Biochemist: A loop glycine, with no side chain to shield its backbone, marks this site on a DUF3892 domain-containing protein from unclassified Chloroflexota. The binder is a nanobody, numbered sequentially rather than by an antibody scheme.

The target: MKKNKFDGVLEAVRVDQNDQLLLAKIYEKRGVVWSDHFLVNREDFIQRIKNGNVFVVGTRQYKLGSSFETSDSVQLSLNNEQAYIRLDQENSPSDNLKNLPRF

The starting nanobody: QVQLQESGGGLVQPGGSLRLSCIASGRTSSIIYMGWFRQVPGKERTFVSGILSSIDSTYYVNSVKGRFTISRDRAKNTVYLQMNSLKPEDTAVYYCAAILFGAPEKYWGQGTQVTVSS

Folding the sequences together gives this model.
Amino acid sequence: MKKNKFDGVLEAVRVDQNDQLLLAKIYEKRGVVWSDHFLVNREDFIQRIKNGNVFVVGTRQYKLGSSFETSDSVQLSLNNEQAYIRLDQENSPSDNLKNLPRF
Amino acid sequence: QVQLQESGGGLVQPGGSLRLSCIASGRTSSIIYMGWFRQVPGKERTFVSGILSSIDSTYYVNSVKGRFTISRDRAKNTVYLQMNSLKPEDTAVYYCAAILFGAPEKYWGQGTQVTVSS
């Protein structure tokens, strides 16, 4: 499998009525190993990205060893002193979570 | 691809100052984030400070707030870390990092040693 080059994986989200992120279900690199999934709130997730951690969308593939199948990189859009979570290239004042699984 | 080259490290007394520089070359127009990390032997690299390229929004680990200032010169593709009021705990190898648009990984410089000792 490919060597994991990112710092974290965003697997699923809980969203509000406007499809804006409330909770992120993530995996996080801890040295040479990966955490199991855990939940972080919006503020905590944004702060991890502000601290220079690269997140990608993905799922863990336990049956073939400890690897991830990944897609879009997670980006921040900064508008009016608010940070928004986007999986596209647009700098808009809202989240864009595409078809990322909801829970 | 992008290449990063740090400079400005050295030996300094507690309370002293140093200014680190990181020059980026290559596909610099794709850089969306540049930052500084540091590493003490036997430990992982840890975040020090970062700057989002689009709006120059800056971020710091709590232990350096008020003492360190990150800035950049867009024309020179250079990011600076002004380090004031240095403490022995700031002793580390300092690495510049860049994140490129859409890339799943950080790009790193080779590091510059900062030693704070009397």

How do they meet?

Structural biologist: Every structure and outcome here is computed, and none is measured. That glycine is target Gly52, and the binder's Tyr33, Ile99 and Lys106 gather around it. All three CDR loops and part of the framework touch the target.

Biochemist: What happens with serine in place of the binder's Glu105, in CDR3?

Structural biologist: Predicted binding is essentially unchanged, so the starting design remains the incumbent. Serine still rests against target Lys5 but loses the salt bridge, while binder Phe101 gains contact with target Gln75. That charge pair seems dispensable.

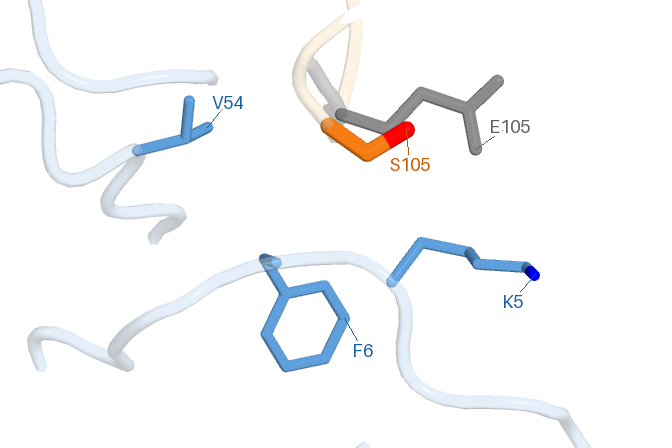
Serine (orange) in place of Glu105 (gray), with target Lys5, Phe6 and Val54 in blue. The close-ups each come from a single predicted structure, whose polar contacts are dashed; a bond that most other predictions lack is treated as absent in the text.

Biochemist: And methionine in place of Tyr59, in CDR2?

Structural biologist: It ranks about the same and is not kept. Both side chains lie against target Lys50, which binder Leu52 now also touches. The contact apparently needs no aromatic ring.

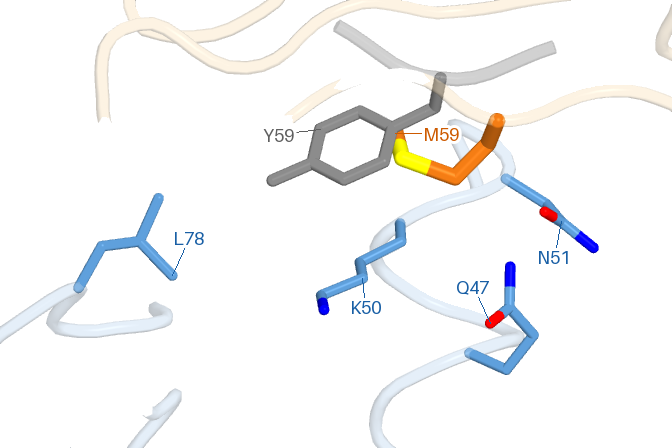
Methionine in place of Tyr59, with target Gln47, Lys50, Asn51 and Leu78.

Biochemist: What about aspartate in place of Ile32, in CDR1?

Structural biologist: This mutant ranks worse. Isoleucine only grazes target Gln75, and the mutant cannot be placed reliably, so the contacts do not explain the loss.

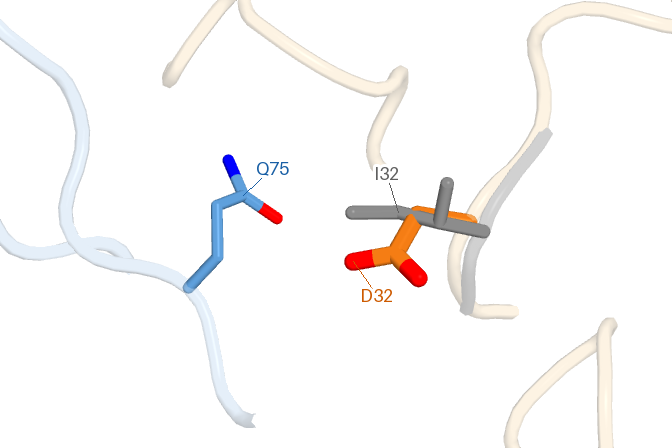
Aspartate in place of Ile32, overlaid on the earlier pose, with target Gln75.

Biochemist: How does arginine in place of Lys106, in CDR3, fare?

Structural biologist: Predicted binding is greatly reduced. Lysine forms a salt bridge with target Asp7 and a hydrogen bond to the Gly52 backbone; with arginine, the binding mode is uncertain. The charge is conserved, so I suspect the broader guanidinium group fits poorly between those partners.

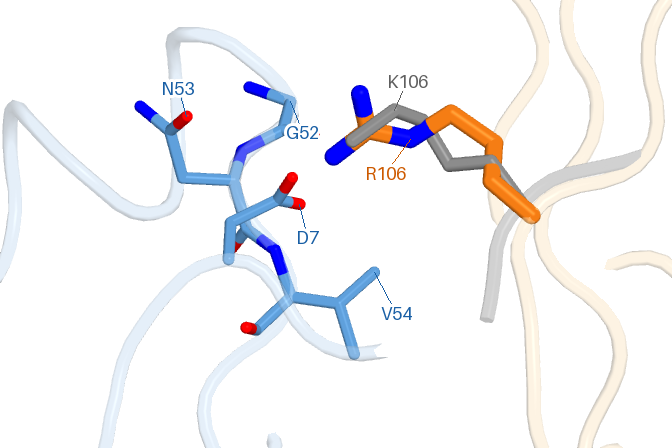
Arginine in place of Lys106, overlaid on the earlier pose, with target Asp7 and Gly52.

Biochemist: And asparagine in place of Ser57, in CDR2?

Structural biologist: The change is predicted to impair binding. Serine just brushes target Leu78, and the mutant has no dependable orientation. Space may be limited, but so faint a contact explains little.

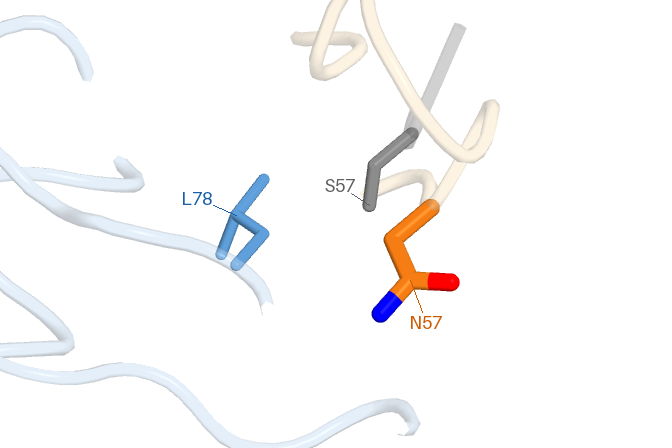
Asparagine in place of Ser57, with target Leu78.

Biochemist: What does valine in place of Ile99, in CDR3, do?

Structural biologist: It ranks far worse. Isoleucine sits against target Gly52 and Val54, and valine yields no convincing complex. It is just one carbon smaller, which suggests that this packing depends on reach.

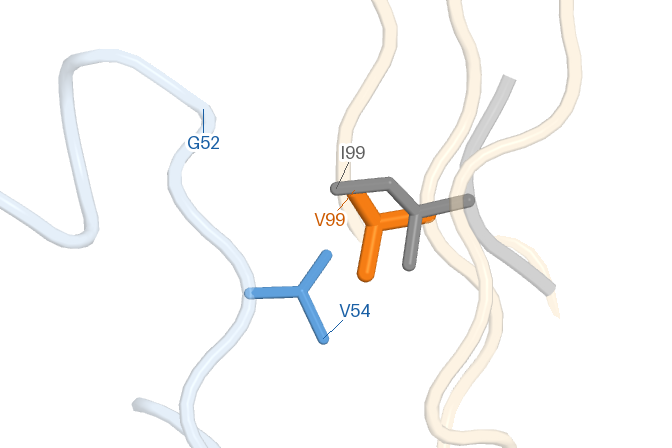
Valine in place of Ile99, with target Gly52 and Val54.

Biochemist: And aspartate in place of Gly102, in the same loop?

Structural biologist: That also ranks far worse. The glycine backbone hydrogen-bonds to target Ser73, whereas the mutant's placement is unclear. A side chain may crowd this close approach or restrict the loop's shape.

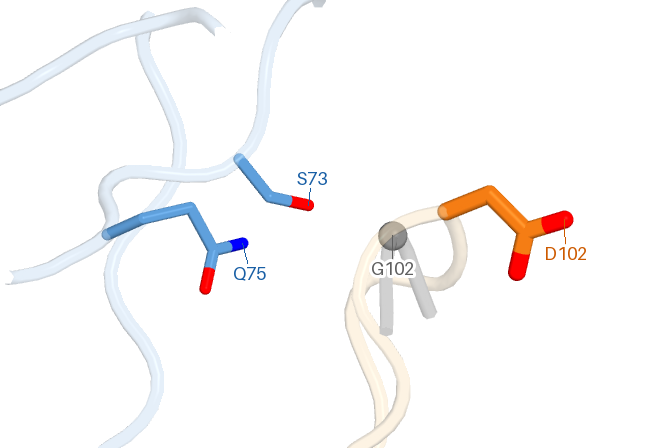
Aspartate in place of Gly102, with target Ser73 and Gln75.

Biochemist: What about aspartate in place of Tyr33, in CDR1?

Structural biologist: It is predicted to impair binding severely. Tyrosine lies against target Lys50 and Gly52 and hydrogen-bonds to the backbone of both. The mutant finds no reliable fit, plausibly because aspartate lacks the ring and the hydroxyl donor at its tip.

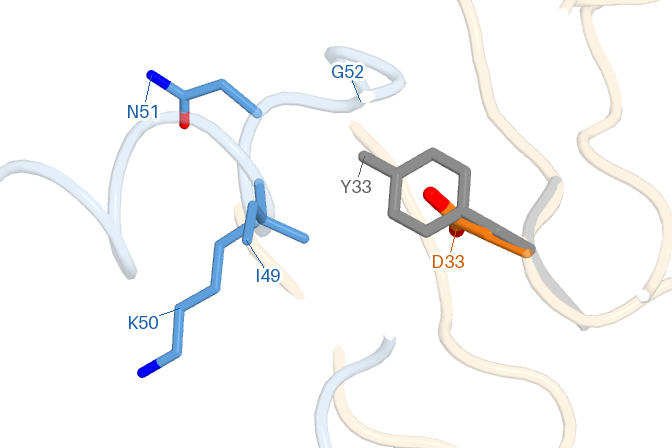
Aspartate in place of Tyr33, overlaid on the earlier pose, with target Lys50 and Gly52.

Biochemist: And proline in place of Phe101, in CDR3?

Structural biologist: Predicted binding is sharply reduced. Phenylalanine leans on target Gln89, while proline leaves the complex poorly defined. Proline constrains the backbone and removes its amide hydrogen, which may distort the loop.

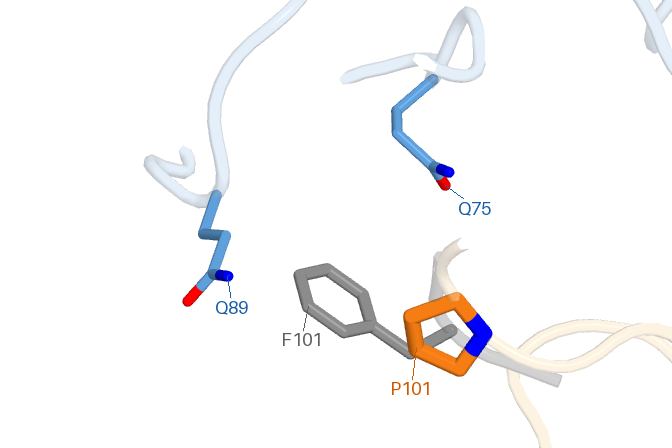
Proline in place of Phe101, overlaid on the earlier pose, with target Gln75 and Gln89.

Biochemist: How about tyrosine in place of Gly102?

Structural biologist: This mutant ranks far worse. No trustworthy arrangement replaces the one with glycine bonded to target Ser73. Since aspartate and tyrosine both do badly, the position probably needs glycine's smallness or flexibility.

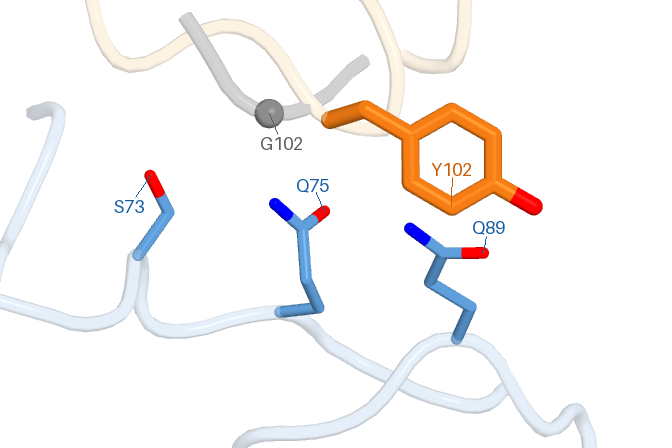
Tyrosine in place of Gly102, with target Ser73, Gln75 and Gln89.

Biochemist: And valine in place of Tyr59?

Structural biologist: It is predicted to improve binding, and this mutant becomes the incumbent. Valine meets target Lys50, as tyrosine and methionine do, so the contacts do not explain the gain. Perhaps a compact, branched side chain sits more comfortably against the lysine's hydrocarbon stem.

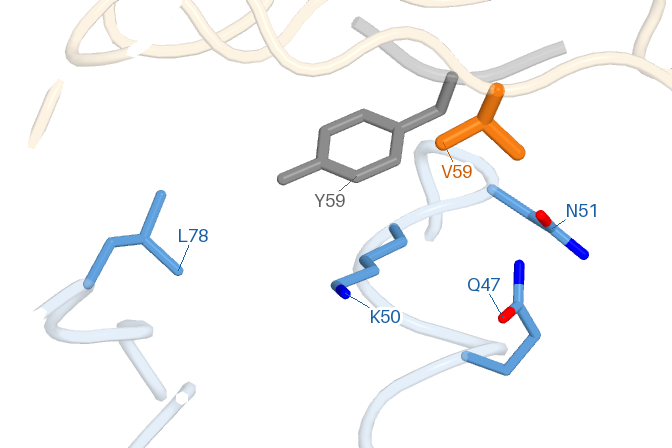
Valine in place of Tyr59, with target Gln47, Lys50, Asn51 and Leu78.

Biochemist: On that background, what does serine in place of Tyr33 do?

Structural biologist: It ranks far worse than the incumbent. Its position on the target is uncertain. Serine keeps a hydroxyl but is probably too short to reach target Lys50 and Gly52, so aspartate's charge is unlikely to be the only problem at this position.

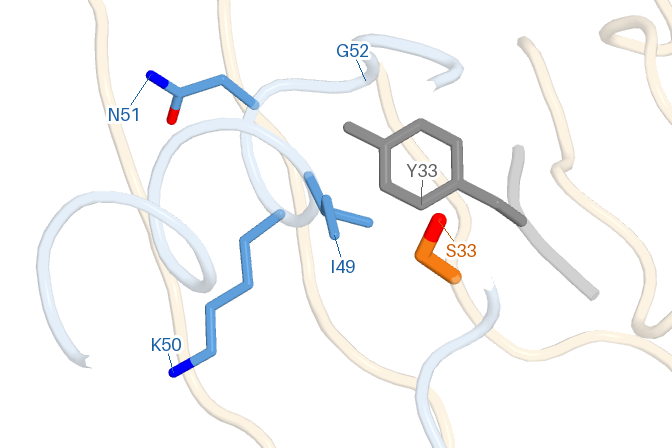
Serine in place of Tyr33, with target Ile49, Lys50, Asn51 and Gly52.

Biochemist: And phenylalanine in place of Pro104, in CDR3?

Structural biologist: Predicted binding is improved, and the change joins Val59 in the incumbent. The backbone-to-backbone hydrogen bond with target Phe6 persists, and the ring adds packing against target Val56. Binder Gly102 loses its bond to target Ser73, but the new hydrophobic contact seems to outweigh that.

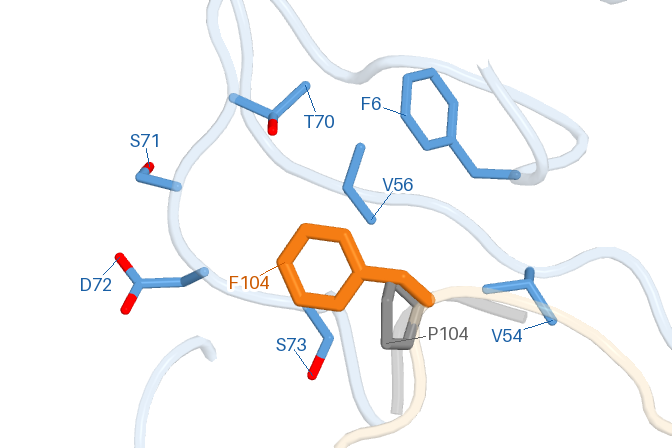
Phenylalanine in place of Pro104, with target Phe6, Val56, Asp72 and Ser73.

Biochemist: What about phenylalanine in place of Ala103, next door?

Structural biologist: It ranks far worse. Alanine lightly touches target Val54 and Ser73; phenylalanine only skims Val54. The extra bulk gains no packing and may disturb the loop, though these contacts hardly account for so large a drop.

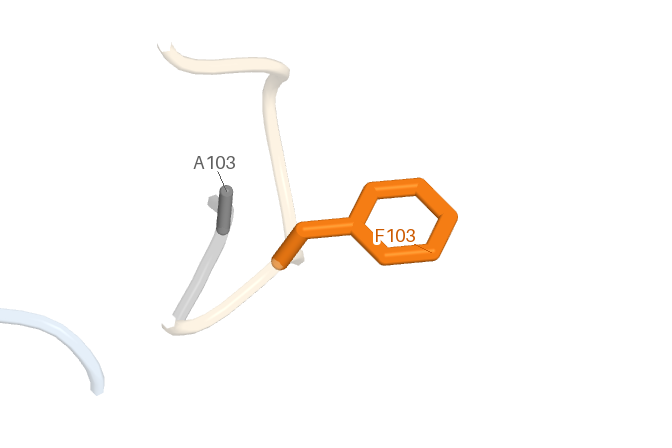
Phenylalanine in place of Ala103, with no target residue close enough to be drawn.

Biochemist: And serine in place of Phe104?

Structural biologist: Predicted binding is reduced, so phenylalanine stays. Serine makes only glancing contacts, losing the packing against target Val56 and the backbone bond with Phe6. The backbones of binder Gly102 and Ala103 gain hydrogen bonds to target Ser73, apparently too little compensation.

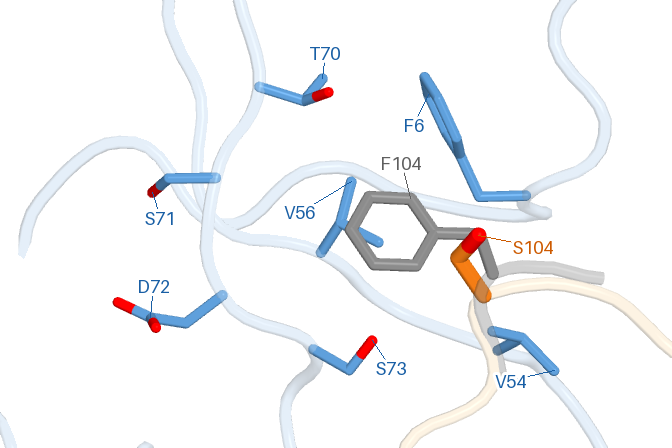
Serine in place of Phe104, with target Phe6, Val54, Val56 and Ser73.

Biochemist: How does isoleucine in place of Phe101 fare?

Structural biologist: It ranks better and becomes the incumbent. Isoleucine keeps the contact with target Gln89, while target Gln75 gains packing from binder Ile32 and a hydrogen bond with the backbone of binder Gly102. A smaller hydrophobic residue, free of proline's constraints, may let the loops settle closer.

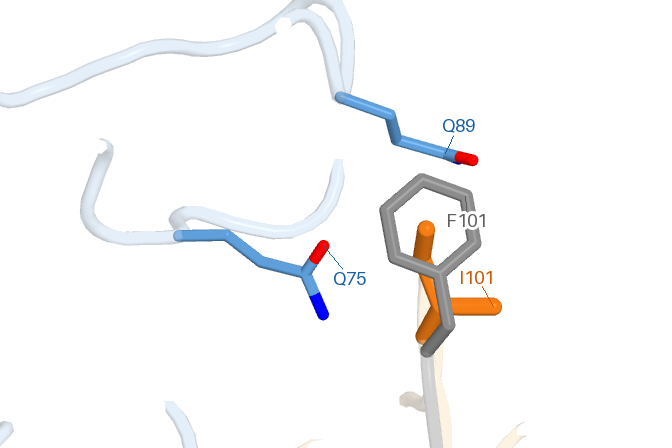
Isoleucine in place of Phe101, with target Gln75 and Gln89.

Biochemist: Which design is best overall?

Structural biologist: The one carrying Val59, Ile101 and Phe104. It ranks far better than the start, and its interface is predicted with confidence.

Its sequence: QVQLQESGGGLVQPGGSLRLSCIASGRTSSIIYMGWFRQVPGKERTFVSGILSSIDSTVYVNSVKGRFTISRDRAKNTVYLQMNSLKPEDTAVYYCAAILIGAFEKYWGQGTQVTVSS

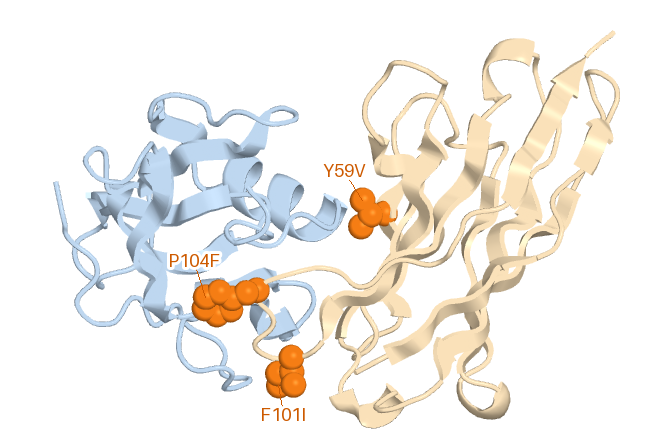
The final complex, with the target pale blue, the binder pale orange, and the changed side chains Val59, Ile101 and Phe104 as orange spheres.

Biochemist: So what does this target want from a binder?

Structural biologist: The predictions favor a precise fit around target Gly52. The binder supplies Tyr33 for packing and backbone hydrogen bonds, Ile99 to cover target Gly52 and Val54, and Lys106 to link that glycine with target Asp7. Even conservative changes at 99 and 106 are costly, whereas the salt bridge from binder Glu105 appears optional.

Around that core, they favor hydrophobic side chains of suitable size: valine at 59 against target Lys50, isoleucine at 101 against Gln89, and phenylalanine at 104 against Val56, Asp72 and Ser73, with its backbone bonded to Phe6. They also favor keeping the binder's Gly102 and Ala103 small, and avoiding proline at 101, short polar residues at 33 or 104, aspartate at 32 and asparagine at 57.